# Nanobody design against UPF0102 protein FJY46_01195

The starting design was a 118-residue nanobody that sat mainly against the C-terminal strand and loop of FJY46_01195, a UPF0102 protein from Betaproteobacteria.

Target sequence: MEKTLADSKRRAQQAAQRGRQAEDQACDWLTRQGLVLVERNSRFRGGEIDLVMRDKTSIVFVEVRYRSHMAYGGALASLNPKKQSRIRHAASCYLQRTYGNCHWPSCRFDVILIQAGTLSWIPGAF

Starting nanobody: QVQLVESGGGLVQAGGSLRLSCVVSGSVSNVLNMGWYRQAPGKQRELVAAITSSGRTVYVDSVKGRFTISKDNAKKTVYLQMNSLKPEDTADYFCNLIRRSSGLSRVWGQGTQVTVSS

Predicted complex (target, then binder):
Amino acid sequence: MEKTLADSKRRAQQAAQRGRQAEDQACDWLTRQGLVLVERNSRFRGGEIDLVMRDKTSIVFVEVRYRSHMAYGGALASLNPKKQSRIRHAASCYLQRTYGNCHWPSCRFDVILIQAGTLSWIPGAF
Amino acid sequence: QVQLVESGGGLVQAGGSLRLSCVVSGSVSNVLNMGWYRQAPGKQRELVAAITSSGRTVYVDSVKGRFTISKDNAKKTVYLQMNSLKPEDTADYFCNLIRRSSGLSRVWGQGTQVTVSS
């Protein structure tokens, strides 16, 4: 009984660590592409953003997806319309918080898929 | 100026195959990826498949194992081989190119209709 609970906590901690590792890898990769990190794990009511980065004058909202299976040359996990809507809402909240009623910079939404240690960058995915 | 011209759409019965082509015209540099998006009536445009400049491919789950994206750099053409087509694949299919200039630049084609009858 106690070992079963400990095993569950260990698995949950390992999953969380894999998620953080994927975000670190994505951030490092995008930095090598010339992007600058602004903020991580921005949370707002109704949504969250994994990475907020700057690409010159544009703000880039990055969704990081992790897949353990390599089938079919890297399947992008389905990013359903509700998830996209939550990300767009969180982005609007971020822009309102940061720029208010001033002119907002251009922005885009990028997806980073990490699958079996392999990274795919889909800029402007949605 | 860069333009994308799609071809290969049409009417096909369920279980059939089509091959879409997207020819890139004009001067193109710093391409990050190309891809295919689709839009069914009343729905938002969604990514179907993408291929990076290094040749790495990404697919949405609903088409994996059935669709294959590929490119021919000499012909400046990107292909989408669509096998085992289903009525739910019916949509306008759009070619897309993303490149890096001073920022990020996106180009769309005009689209090609794919209709899958049951």

Structures and binding changes alike were computed, not measured. Numbering is sequential along each chain, not by an antibody scheme.

In CDR1, L32 lay against target W121. In CDR2, R56 met target T118, V58 met target L76 and I122, and Y59 met target Y72. In CDR3, I98 and L104 covered target P123, R100 formed a salt bridge with target D55, and R106 hydrogen-bonded to the backbone of target G124.

Each variant carried nanobody replacements made on the reference, the best design so far.

## Y59W/L104I

Y59 had touched target Y72, and L104 target R108 and P123. The variant's predicted affinity exceeded that of the start, making it the reference. W59 lay against target L76 and formed backbone hydrogen bonds with A77 and L79, while I104 added target W121. Either gain may have helped.

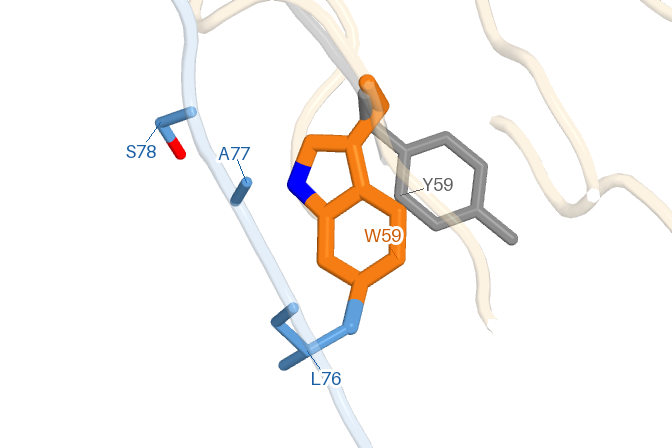
Y59W near target L76, A77 and S78, with the old side chain gray, the new one orange and target residues blue. These views use one predicted model apiece and draw its polar contacts as dashes; only those that persist from model to model count as bonds in the text.

## V58T/R106Y

V58 had nestled against target A77, L79 and I122, and R106 had bonded to target G124. The model indicated impaired binding, so the reference stood. Both new residues only grazed the target, and binder Y37 also lost its bond to G124. Polar threonine may have suited the nonpolar patch poorly.

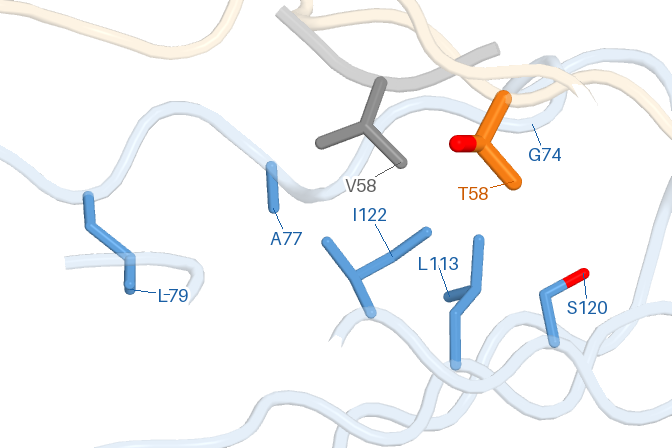
V58T among target A77, L79 and I122.

## W59Y/R106Q

W59 had engaged target L76, A77 and L79, and R106 target G124. The predicted hold loosened greatly, and neither replacement was kept. The nanobody could not be placed reliably, leaving no contacts to explain why.

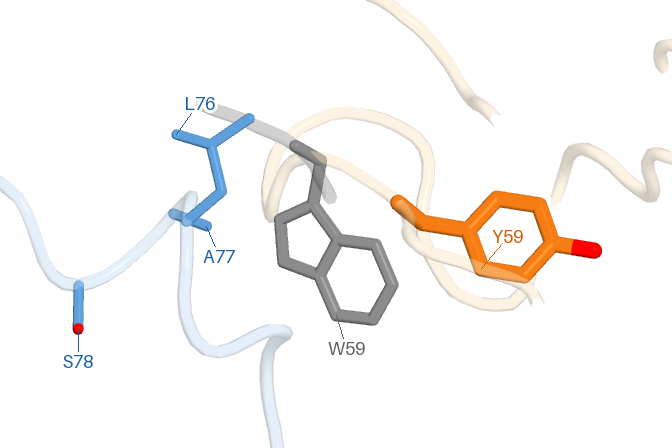
W59Y beside target L76, A77 and S78.

## R56P/V58I

R56 had touched target A75 and hydrogen-bonded to T118; V58 had met target A77, L79 and I122. Modelled binding was about unchanged, and the reference stayed. P56 made only glancing contacts, while I58 retained target L79 and I122, suggesting that the arginine's bond was dispensable.

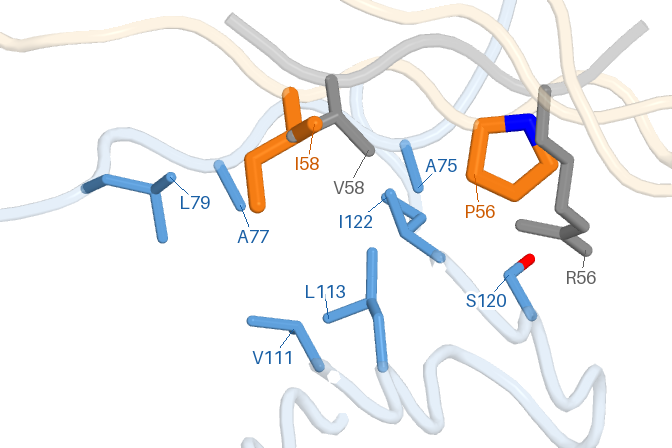
R56P/V58I near target A75, L79, S120 and I122.

## R100I/S102H

R100 had paired with target D55, bonded to the target Q33 backbone and leaned on W121; S102 had brushed target D55 and K56. The computed verdict was strongly unfavorable. No dependable pose emerged, perhaps because isoleucine cannot form a salt bridge.

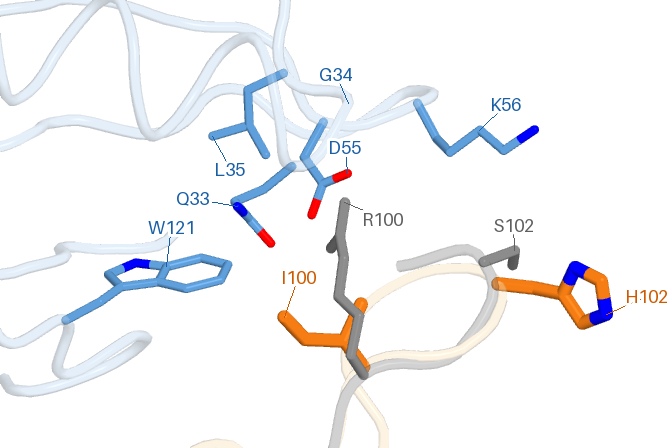
R100I/S102H near target Q33, D55, K56 and W121.

## T52A/R56G

T52 had skimmed target W121 and I122, and R56 had engaged target A75 and T118. This variant was predicted to bind tighter and became the reference. A52 made little contact, but the G56 backbone and binder S54 now hydrogen-bonded to target S120, and binder N33 reached target I122 and P123. Smaller side chains may have let the nanobody settle closer to the strand.

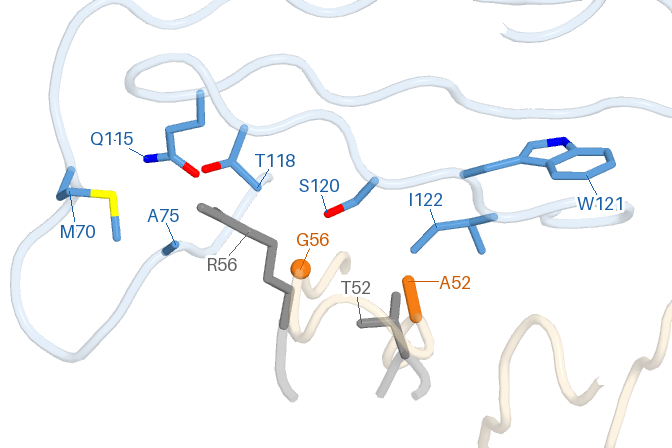
T52A/R56G near target A75, T118, S120 and I122.

## S54D/R106K

S54 had hydrogen-bonded to target S120, and R106 to target G124. Predicted affinity fell far below that of the reference. Both bonds vanished, as did those from binder N33 and G56. Lysine kept the positive charge, so arginine's shape, a neutral residue at 54, or both probably mattered.

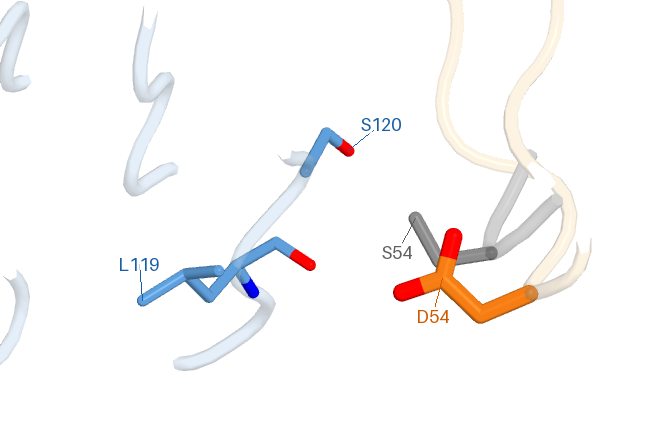
S54D beside target L119 and S120.

## S102T/R106E

S102 had lightly touched target D55 and K56, while R106 had bonded to target G124. The model reported greatly impaired binding. T102 remained peripheral, E106 had no stable contact, and binder W59 and D61 lost contacts along target residues 77–79. Glutamate's inability to donate a hydrogen bond to a backbone carbonyl was a plausible cause.

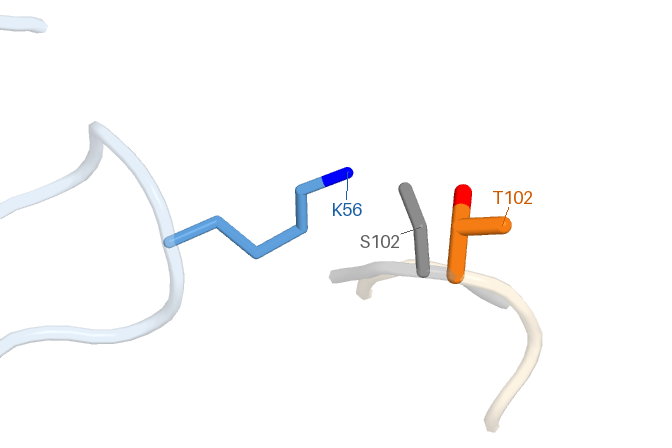
S102T beside target K56.

## N33W/W59Y

N33 had touched target I122 and bonded to the P123 backbone; W59 had run along target residues 76–79. The predicted hold tightened, and both replacements were carried forward. W33 kept the bond and spread over target I122, P123 and A125, while Y59 retained only the backbone bond to target L79. The indole's broader nonpolar contact at 33 probably outweighed the losses, though it was not tested alone.

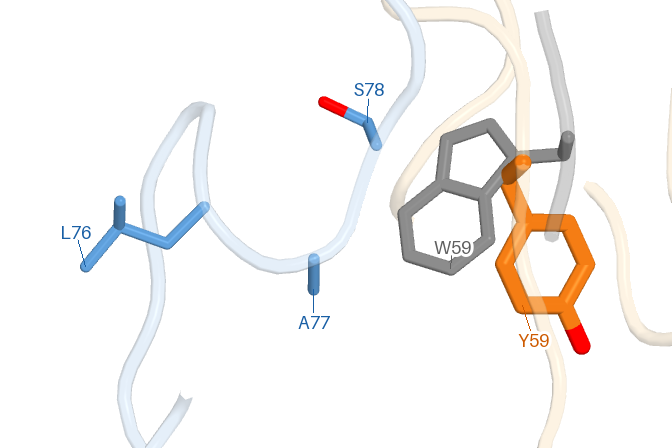
W59Y alongside target L76, A77 and S78.

## S54K/Y59D

S54 had bonded to target S120, and the Y59 backbone to target L79. Binding was severely impaired in the model. D59 added hydrogen bonds to target A77 and S78, but K54 lost the bond to S120. That strand position may favor a small, neutral partner.

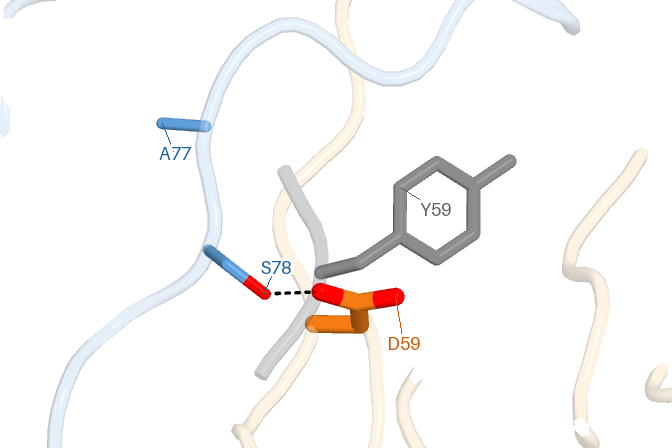
Y59D beside target A77 and S78.

## W33R/T57I

W33 had covered target I122, P123 and A125, and T57 had grazed target L113. The computed verdict was roughly neutral, and the reference was retained. R33 lay against target I122 and P123 and bonded to the P123 and G124 backbones, possibly offsetting the bond to G124 that binder R106 lost. I57 stayed marginal.

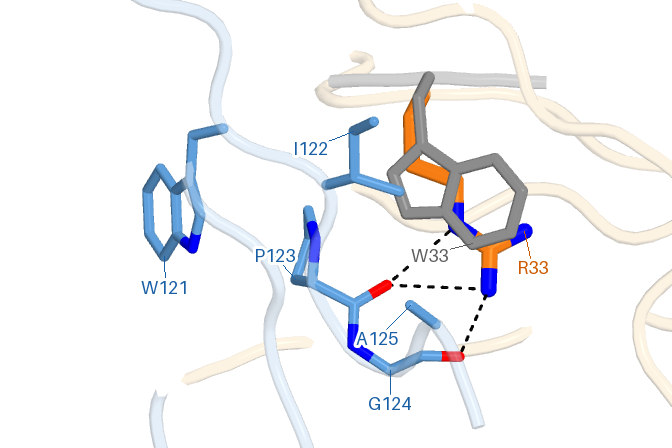
W33R near target I122, P123, G124 and A125.

## S54D/I104V

S54 had bonded to target S120, and I104 had rested on target R108 and P123. The variant was predicted to bind much more weakly than the reference. V104 kept both contacts, whereas D54 had no lasting partner, pointing to aspartate as the likelier problem.

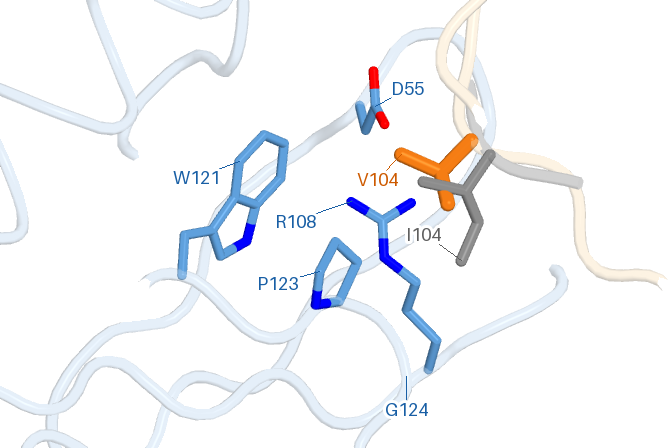
I104V near target R108, W121 and P123.

## L32F/R100V

L32 had touched target W121 and P123, and R100 target Q33, D55 and W121. Expected affinity was far lower than for the reference. No trustworthy placement was found; losing the salt bridge, adding bulk at 32, or both could have been responsible.

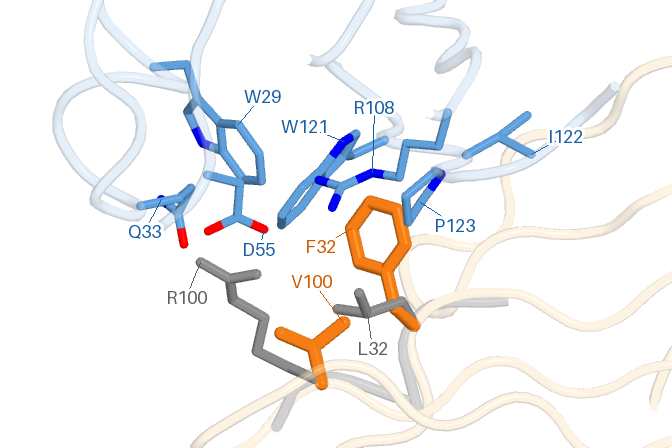
L32F/R100V near target Q33, D55, W121 and P123.

## Y59P/I104T

The Y59 backbone had bonded to target L79, and I104 had met target R108 and P123. The model gave sharply impaired binding and no reliable pose. Proline lacks a backbone NH and threonine offers less nonpolar surface, so either could have disrupted the fit.

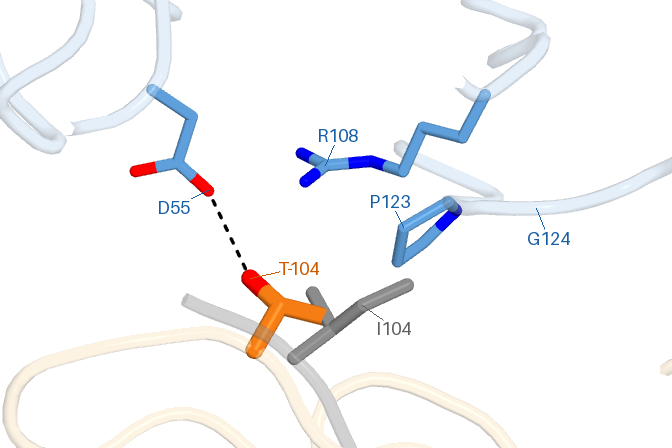
I104T near target D55, R108 and P123.

## L32F/G103T

L32 had lain against target W121 and P123, and G103 had skimmed target D55. The modelled hold loosened greatly. F32 kept the same partners and T103 brushed target K56, but the nanobody shifted and its W33 lost target P123. Extra bulk at either position may have displaced it.

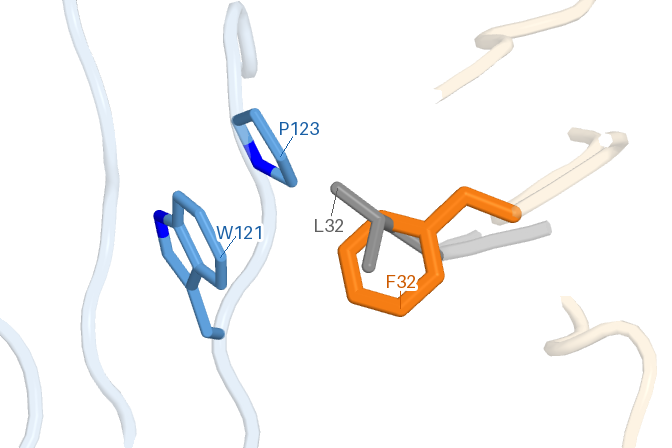
L32F beside target W121 and P123.

## Y59S/R100H

Y59 had bonded to target L79, and R100 had engaged target Q33, D55 and W121. Predicted binding was much worse, with no well-defined pose. Histidine, shorter and mostly uncharged, was probably a poor substitute opposite D55.

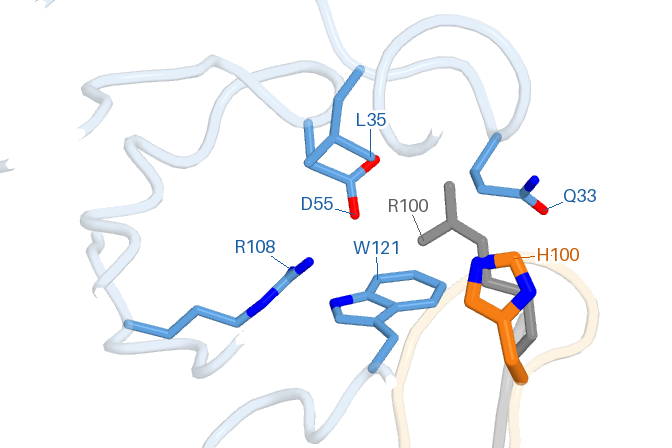
R100H near target Q33, D55, R108 and W121.

## Y59S/I104D

Y59 had paired with the target L79 backbone, and I104 had covered target R108 and P123. The computed verdict was heavily unfavorable, and the pose was uncertain. Burying aspartate against P123 may have been costly despite the nearby R108, though Y59S could have contributed.

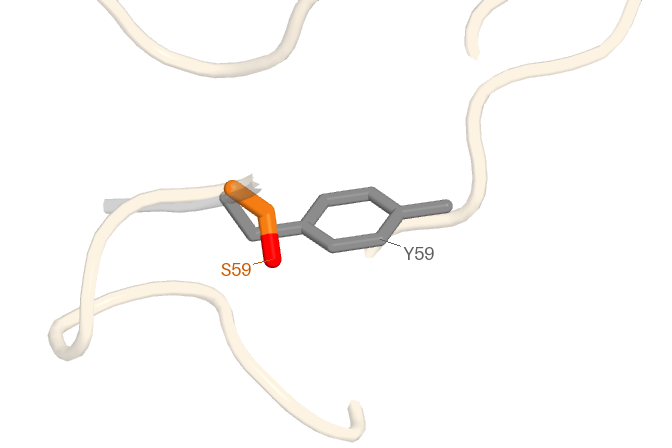
Y59S, with no target residue near enough to draw.

## N33W/T52A/R56G/L104I

The best design was the N33W/W59Y variant, predicted to bind far better than the start, with a confidently modelled interface. Position 59 had returned to tyrosine, leaving four net replacements.

Final nanobody: QVQLVESGGGLVQAGGSLRLSCVVSGSVSNVLWMGWYRQAPGKQRELVAAIASSGGTVYVDSVKGRFTISKDNAKKTVYLQMNSLKPEDTADYFCNLIRRSSGISRVWGQGTQVTVSS

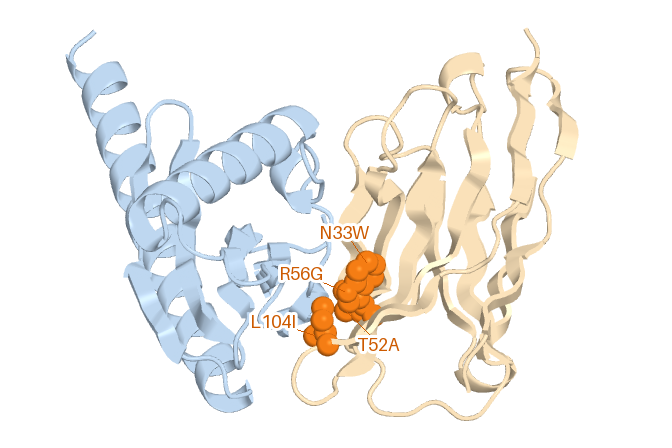
The final complex, with the target pale blue, the binder pale orange and side chains differing from the start as orange spheres.

## What the predictions favored

Replacements came in pairs, so single-position preferences are inferences. The predictions favored nonpolar cover over target W121, I122, P123 and A125, supplied by binder L32, W33, V58 and I104. Arginine at 33 and isoleucine at 58 appeared tolerated. Small residues at binder 52, 54 and 56 suited the strand around target S120.

The favored polar anchors were binder R100 to target D55, S54 to target S120, and R106 and framework Y37 to the target backbone around G124. Binder position 59 bonded through its backbone to target L79, with tyrosine or tryptophan both accommodated.

The changes to avoid, each seen only in variants predicted to bind worse, were replacing binder R100 or R106, charge at 54, polar residues at 58 or 104, nonaromatic residues at 59, and extra bulk at 32 or 103.